# A nanobody against a plant acyl carrier protein

This site on a flowering plant's acyl carrier protein poses a problem of mixed chemistry: exposed hydrophobic side chains sit right beside acidic ones. A binder has to cover the greasy surface while leaving the carboxylates either paired or in water.

The target sequence is: MQAARNAIRLLRSFPPPPPAALVWVPAGSRRVSSQASAAAVLLEKQEVTDRVLDLLRSCPFIDPSKVSPTANFKNDLQLDMLDNVQVMVAVEEEFAVEIPNSEADKISSAAHLIDYIAAHPQAK

The starting nanobody is: EVQLVESGGGLVQTGDSLRLSCAASGSSSSINTWAWFRQAPGKQRELVARVNDEGNTKYADFAKVRFTISRDTAKQTVYLQMSSLRPEDTAVYYCAVEQGDSLYWGQGTQVTVSS

The predicted pose of the binder on its target:
């Protein structure tokens, strides 16, 4: 399992990292640290916004003229629930993330999607 | 609540045809849309085809020529006729239905196309 530094983005899981080289530390300081694969730099919100809007405009089932940072998927973009599945799949590919169905079901607008991705520690 | 059972998958050779079936049971309410999705190992789930309650169809680009979605309203069943199968069509194929504001998924049926 390739876990270490460049964790493979599997659905619903991150591979466990190998332990950092154990530094002998008898008591007290450490450090134990910090090598957790969860440490990630968040994407800047404007970058996420731009990429989400470009992605939505590129979807063949979305009218690009209706795309905005606040567009409601059902009411403004006219997406049904199967269209939402396709959008979430495209988002997962674009940002290299996994979105569990329980989270995907809560995302109903471009604004919510942008906020979700901007807060996601693994989004690229 | 709608329950979906897919069938018709299996192991076939390049160039073969298969017909997948998906039968719905449970609630008697009408189904808005029937769809087939597929997911190959290590890949994201993707739409194959969909048909709504008016008979309008949509297909993914890879499916437009080789696959046909159809439904039998009397049996509450949707079919996917797949022709000229290729190894890249190897995947688990999932039936999905939209009924009102609810989306239901089948357990999937494996299609494997050997070269």
């Amino acid at each position: 399992m390739q876990a270490a530094r460049n964790a493979i983005r599997l659905l619903r899981s991150f591979p466990p990292p190998p332990p950092a080289a154990l530094v002998w530390v008898p008591a007290g300081s450490r450090r134990v640290s910090s090598q957790a694969s969860a440490a990630a730099v968040l994407l800047e919100k404007q970058e996420v916004t731009d990429r989400v809007l470009d992605l939505l405009r590129s979807c063949p089932f979305i009218d690009p003229s209706k795309v905005s940072p606040t567009a409601n998927f059902k009411n403004d973009l006219q997406l049904d629930m199967l269209d939402n599945v396709q959008v979430m799949v495209a988002v997962e590919e674009e940002f290299a993330v996994e979105i569990p169905n329980s989270e995907a079901d809560k995302i109903s607008s471009a604004a919510h999607l942008i906020d979700y991705i901007a807060a996601h520690p693994q989004a690229k | 609540e709608v329950q979906l059972v897919e069938s018709g998958g299996g192991l076939v050779q390049t160039g073969d045809s298969l017909r997948l079936s998906c039968a719905a049971s449970g609630s008697s309410s009408s189904i808005n849309t029937w769809a087939w999705f597929r997911q190959a190992p290590g890949k994201q789930r993707e739409l194959v085809a969909r048909v709504n309650d008016e008979g309008n169809t949509k297909y993914a680009d890879f499916a437009k020529v080789r696959f046909t979605i159809s439904r039998d309203t009397a049996k509450q069943t949707v079919y996917l006729q797949m022709s000229s199968l290729r190894p890249e069509d190897t995947a688990v194929y999932y039936c999905a239905v939209e009924q009102g504001d609810s989306l239901y998924w089948g357990q999937g049926t494996q299609v494997t196309v050997s070269s």

Numbering runs sequentially along each chain, without an antibody scheme. All structures here are computed, and every binding change reflects a model's assessment of the interface rather than a measurement. Each candidate is built on the baseline, the best design so far, and compared with it.

## Around the target's aspartates

The first candidate is p.Glu98Ile. The binder's Glu98, in CDR3, lies against the target's Asp80 and Met81, uncomfortably near the aspartate's like charge. Predicted affinity falls far below that of the baseline, which stays. The model cannot place the variant reliably, and the starting contacts do not explain why removing an apparent repulsion should cost so much.

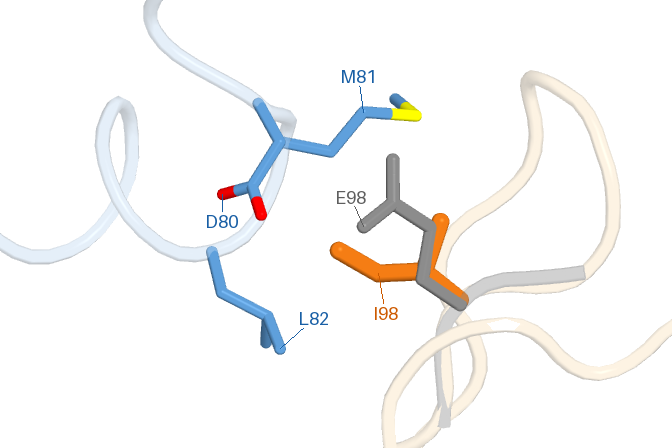
The edit p.Glu98Ile overlaid on the baseline pose near Asp80, Met81 and Leu82, with the old side chain gray, the new one orange and target residues blue. The close-ups each come from a single predicted structure, whose polar contacts are dashed; some don't hold up in repeat predictions, and the text doesn't count them.

Next comes p.Lys58Arg in CDR2, where the lysine only grazes the target's Phe61. This candidate is expected to surpass the baseline, and it takes over. Arg58 rests against Phe61, forms a salt bridge with Asp83 and hydrogen-bonds to Gln86. Its flat guanidinium group, with several donors, probably serves these neighbors together better than a lysine amine can.

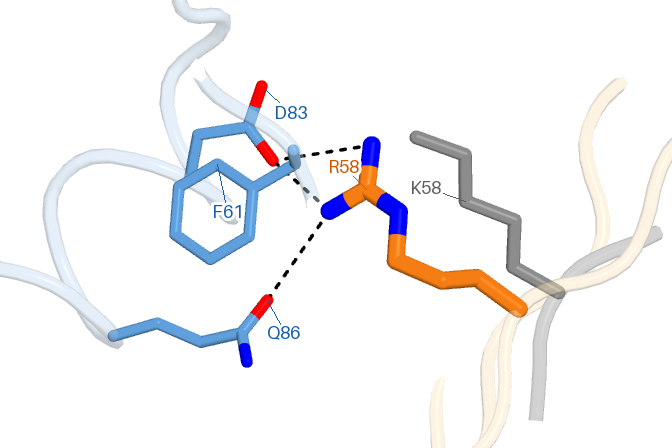
The edit p.Lys58Arg with the target's Phe61, Asp83 and Gln86.

## CDR3 and the edge of CDR1

One candidate combines p.Glu98Asp, p.Ser102Ala, p.Leu103Met and p.Tyr104Asn. Glu98 sits by the target's Asp80 and Met81, Ser102 brushes Met81, Leu103 lies on Leu82, and Tyr104 has no regular partner. Together the edits weaken the modelled interaction and are dropped. Asp98 hydrogen-bonds to the Met81 backbone but still faces Asp80, while Met103 spreads over Met81, Leu82 and Val85. These broader contacts do not account for the loss, and no single edit can be blamed.

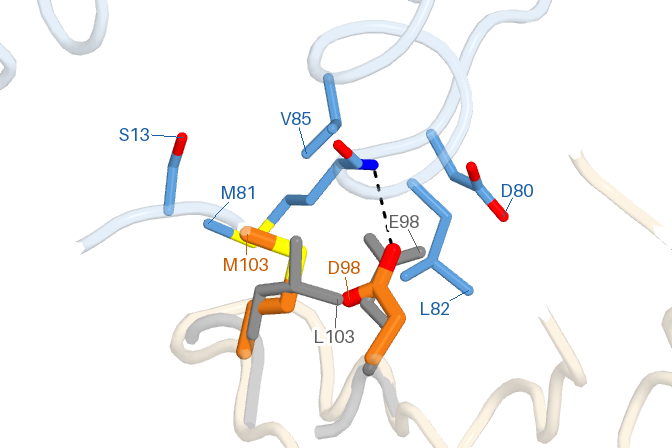
The edits p.Glu98Asp and p.Leu103Met, with the old binder overlaid on the new pose, near the target's Asp80, Met81, Leu82 and Val85.

In CDR1, p.Asn32Ser replaces a residue with no lasting hold on the target. The edit appears neutral for predicted binding, so Asn32 stays. The pose moves, but serine finds no partner either, suggesting that neither side chain contributes much.

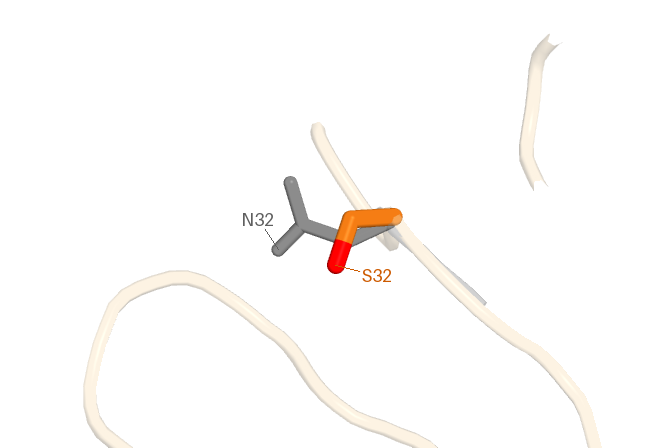
The edit p.Asn32Ser, with the old binder overlaid on the new pose and no target residue close enough to draw.

## CDR2 and its neighbors

With p.Arg58Met, the binder exchanges the arginine that engages the target's Phe61, Asp83 and Gln86. The model predicts a much weaker interface, and Arg58 remains. No trustworthy binding mode emerges. Methionine could still lean on an aromatic ring, but it lacks the charge and donors for the other partners, which likely matter here.

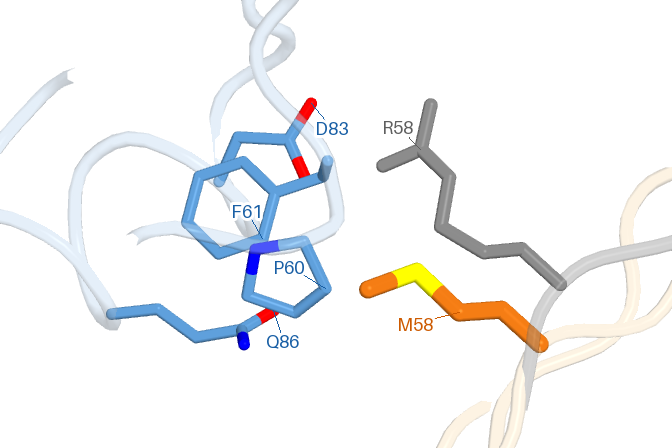
The edit p.Arg58Met beside the target's Pro60, Phe61, Asp83 and Gln86.

The following candidate carries p.Ser28Thr, p.Ser30Gly and p.Thr33Val in CDR1, with p.Asn52Asp in CDR2. Of the old residues, only Thr33 keeps a contact, with the target's Leu82. Computed affinity increases, and all four edits enter the baseline. Val33 also meets Leu82, while the other three stay clear of the target. Elsewhere the binder's Glu98 gains a hydrogen bond to the Met81 backbone, and its Ala35 and Arg50 ease away from Leu82. A methyl may suit that leucine better than threonine's hydroxyl, but the credit belongs to the set.

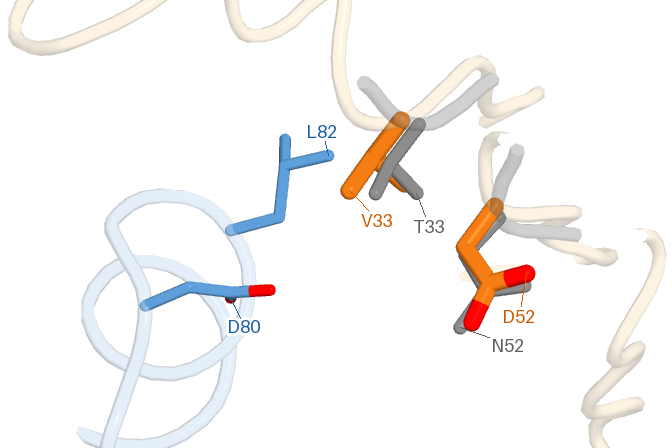
The edits p.Thr33Val and p.Asn52Asp near the target's Asp80 and Leu82.

Another set joins p.Arg58Tyr, p.Ala96Ser, p.Asp101Lys and p.Leu103Pro. Arg58 holds the target's Phe61, Asp83 and Gln86, Ala96 skims Leu82, Asp101 pairs with Lys74, and Leu103 covers Met81 and Leu82. The candidate is expected to fall far short of the baseline and is set aside. Its placement is uncertain. Lost salt bridges, a lysine facing a lysine, and a proline constraining CDR3 could all contribute.

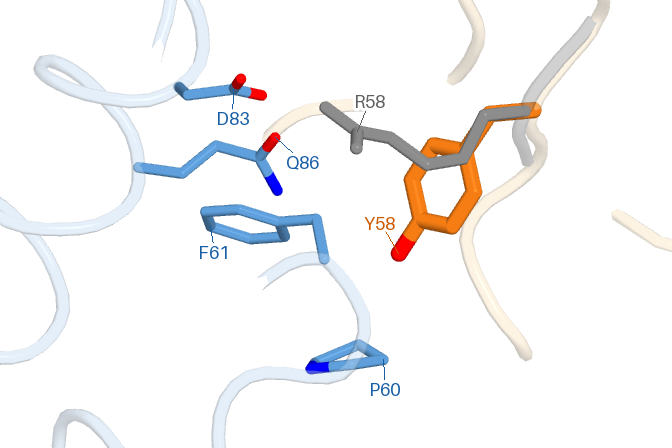
The edit p.Arg58Tyr overlaid on the baseline pose by the target's Pro60, Phe61, Asp83 and Gln86.

## CDR3 along the target's Met81

On its own, p.Leu103Asn alters the binder's cover over the target's Met81 and Leu82. The predicted interaction becomes much weaker, so leucine stays. The model settles on no convincing complex, plausibly because a polar amide is a poor partner for two hydrophobic side chains.

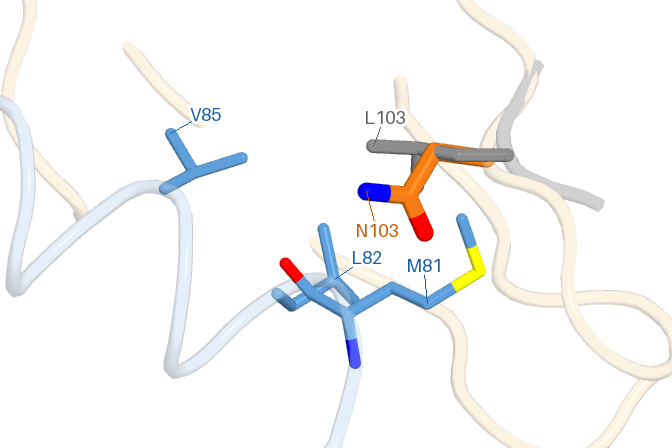
The edit p.Leu103Asn overlaid on the baseline pose at the target's Met81, Leu82 and Val85.

Nearby, p.Asp101Ile replaces the aspartate that pairs with the target's Lys74. In the model this severely compromises binding, and Asp101 is kept. Ile101 only grazes Met81 and the pose shifts, with the binder's Phe37 leaving Gln86 and its Leu103 leaving Met81. The salt bridge may help hold this baseline in register.

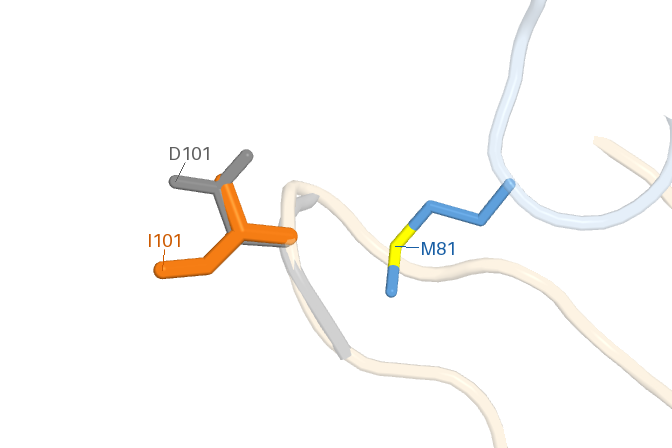
The edit p.Asp101Ile near the target's Met81, with the old binder overlaid on the new pose.

## Facing the target's Asp80

The edit p.Arg50Tyr changes the CDR2 arginine that forms salt bridges with the target's Asp80 and Asp83. The modelled interface weakens sharply, and the baseline stands. No dependable pose results. Tyrosine offers bulk and a hydroxyl, but presumably cannot substitute for a positive charge between two carboxylates.

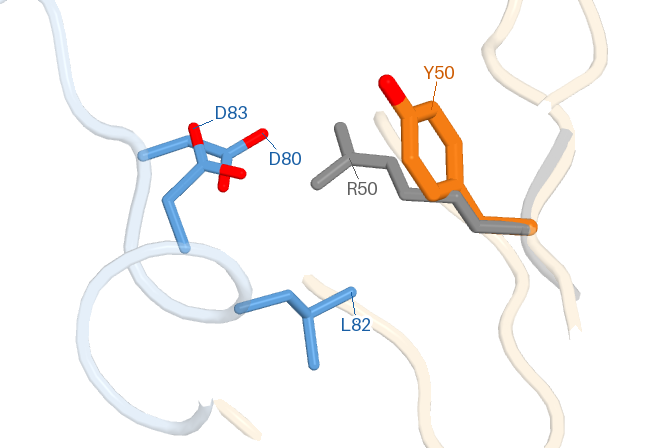
The edit p.Arg50Tyr overlaid on the baseline pose among the target's Asp80, Leu82 and Asp83.

Now p.Arg50Asn, p.Glu98Tyr, p.Asp101Phe and p.Ser102Ile arrive together. Arg50 pairs with both target aspartates, Glu98 meets Asp80 and Met81, Asp101 pairs with Lys74, and Ser102 brushes Met81. Predicted affinity drops steeply, and none is retained. The model cannot orient this binder with any certainty. Losing the salt bridges is a likely cause, though the added bulk in CDR3 could also matter.

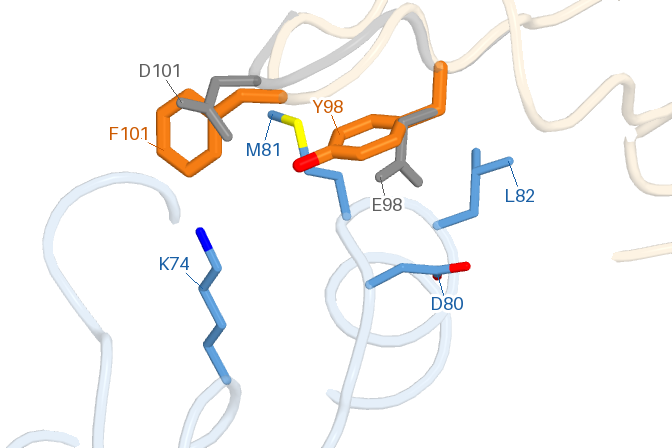
The edits p.Glu98Tyr and p.Asp101Phe overlaid on the baseline pose near the target's Lys74, Asp80, Met81 and Leu82.

The edit p.Glu98Ile then returns on the current baseline, where Glu98 hydrogen-bonds to the target's Met81 backbone but still lies close to Asp80. This time the candidate is expected to outdo the baseline, and it is carried forward. Ile98 nestles against Asp80, Met81 and Leu82. The binder's Trp105 now reaches Leu82, while its Val33 loosens from that leucine and its Arg58 loses the bond to Gln86. Trading repulsion for hydrophobic contact probably pays only once the binder is otherwise well seated. Arg58 and the CDR1 and CDR2 set have both arrived since the first attempt, and either could make the difference.

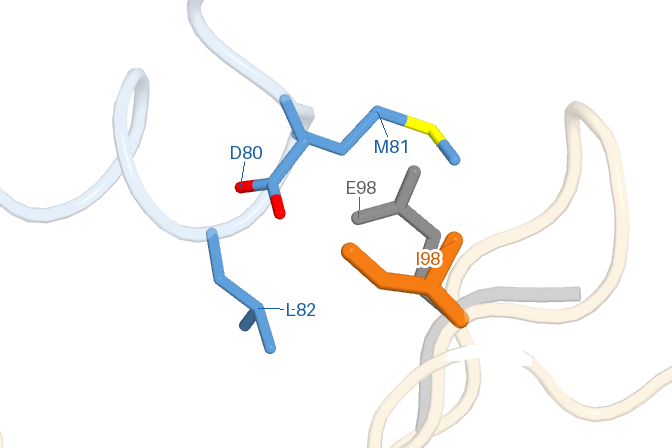
The edit p.Glu98Ile against the target's Asp80, Met81 and Leu82.

## Around the target's Leu82

A further candidate brings p.Ala35Asp, p.Gly100Glu, p.Ser102Arg and p.Leu103Glu. Ala35 lightly touches the target's Leu82, Gly100 and Ser102 skim Met81, and Leu103 lies across both. The computed interaction is far weaker, and the set is discarded. No credible arrangement is found, probably because new charges surround a hydrophobic patch, although their effects cannot be separated.

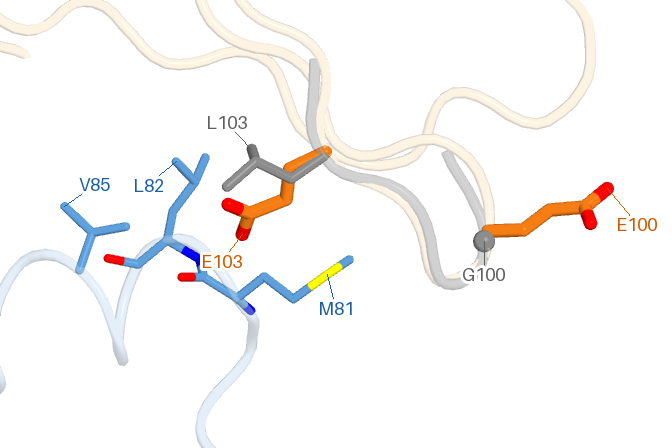
The edits p.Leu103Glu and p.Gly100Glu overlaid on the baseline pose by the target's Met81, Leu82 and Val85.

With p.Arg50Gly, the side chain bridging the target's Asp80 and Asp83 is removed altogether. Predicted binding suffers badly, so arginine stays. The pose is again unresolved. Since tiny glycine and bulky tyrosine both fare poorly, the missing charge is a likelier explanation than size.

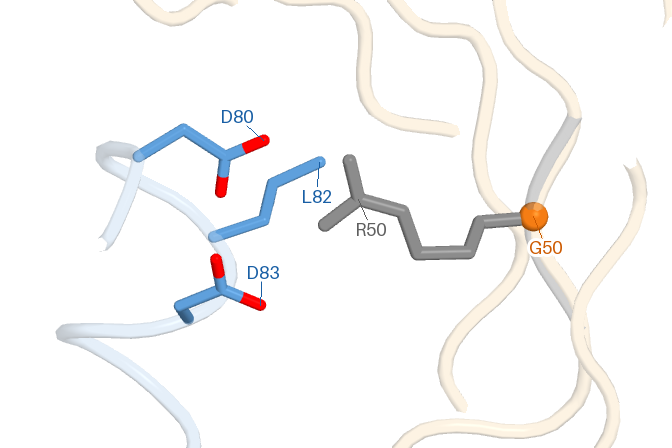
The edit p.Arg50Gly overlaid on the baseline pose near the target's Asp80, Leu82 and Asp83.

In CDR1, p.Val33Leu enlarges a residue that makes only glancing contact with the target's Asp80 and Leu82. The model predicts a greatly weakened interface, and valine is kept. The variant cannot be placed securely. Such light contacts explain little, though leucine may crowd a spot that accommodates the compact, β-branched threonine and valine.

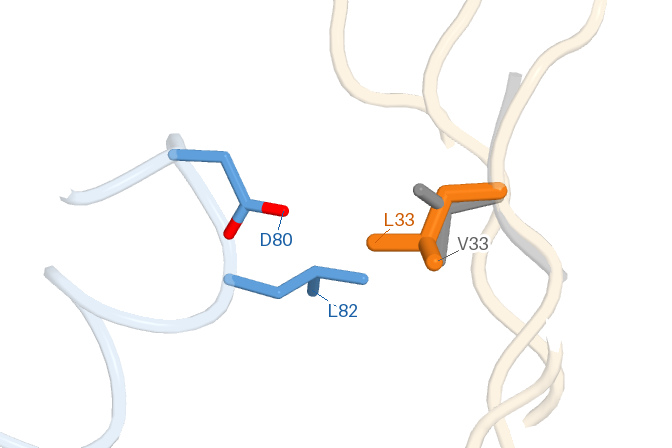
The edit p.Val33Leu overlaid on the baseline pose beside the target's Asp80 and Leu82.

The edits p.Asn32Arg, p.Val33Asn, p.Asp52Asn and p.Glu54Lys span CDR1 and CDR2. Only Val33 among the old residues reaches the target, faintly, at Asp80 and Leu82. Predicted affinity decreases greatly, leaving the baseline unchanged. No clear binding mode appears, and the contacts do not say why. Making the binder more positive is evidently not enough in itself.

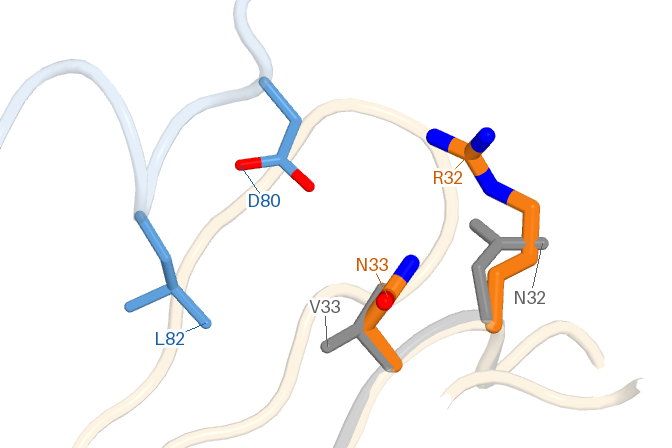
The edits p.Val33Asn and p.Asn32Arg overlaid on the baseline pose near the target's Asp80 and Leu82.

## What this target wants

The best design carries p.Ser28Thr, p.Ser30Gly, p.Thr33Val, p.Asn52Asp, p.Lys58Arg and p.Glu98Ile. It is predicted to bind far better than the start, with moderate confidence in the modelled interface.

Its sequence is: EVQLVESGGGLVQTGDSLRLSCAASGSTSGINVWAWFRQAPGKQRELVARVDDEGNTRYADFAKVRFTISRDTAKQTVYLQMSSLRPEDTAVYYCAVIQGDSLYWGQGTQVTVSS

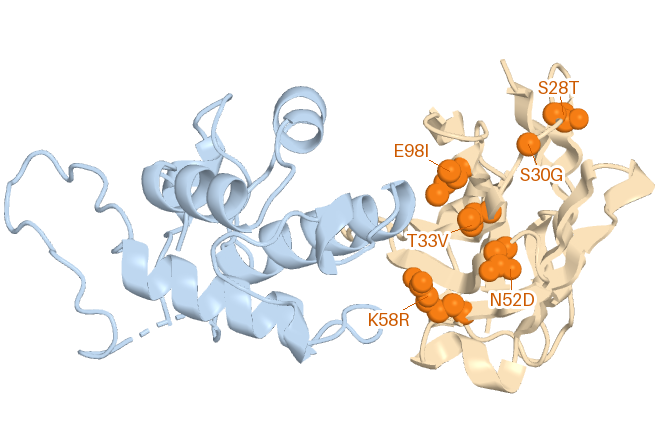
The final complex, with the target pale blue, the binder pale orange and side chains that differ from the start as orange spheres.

The predictions favor a hydrophobic center flanked by precisely placed charges. The binder's Arg50 pairs with the target's Asp80 and Asp83, and its Arg58 with Asp83 while resting on Phe61. Leu103 covers the target's Met81 and Leu82, as does Ile98, which is favored only with the earlier edits in place.

The binder's framework, never edited, supplies the rest. Phe37 and Trp105 cover the target's Leu82 and Val85, Phe37 and Leu47 meet Gln86, and Gln44 lies along Val89 and Glu93 and hydrogen-bonds to Glu92.

The predictions also favor a compact residue at binder position 33 and keeping Asp101, although its salt bridge to Lys74 is not among the final design's main contacts. They disfavor neutral replacements for either arginine, a polar side chain at 103, and clusters of new charge against the target's Met81 and Leu82.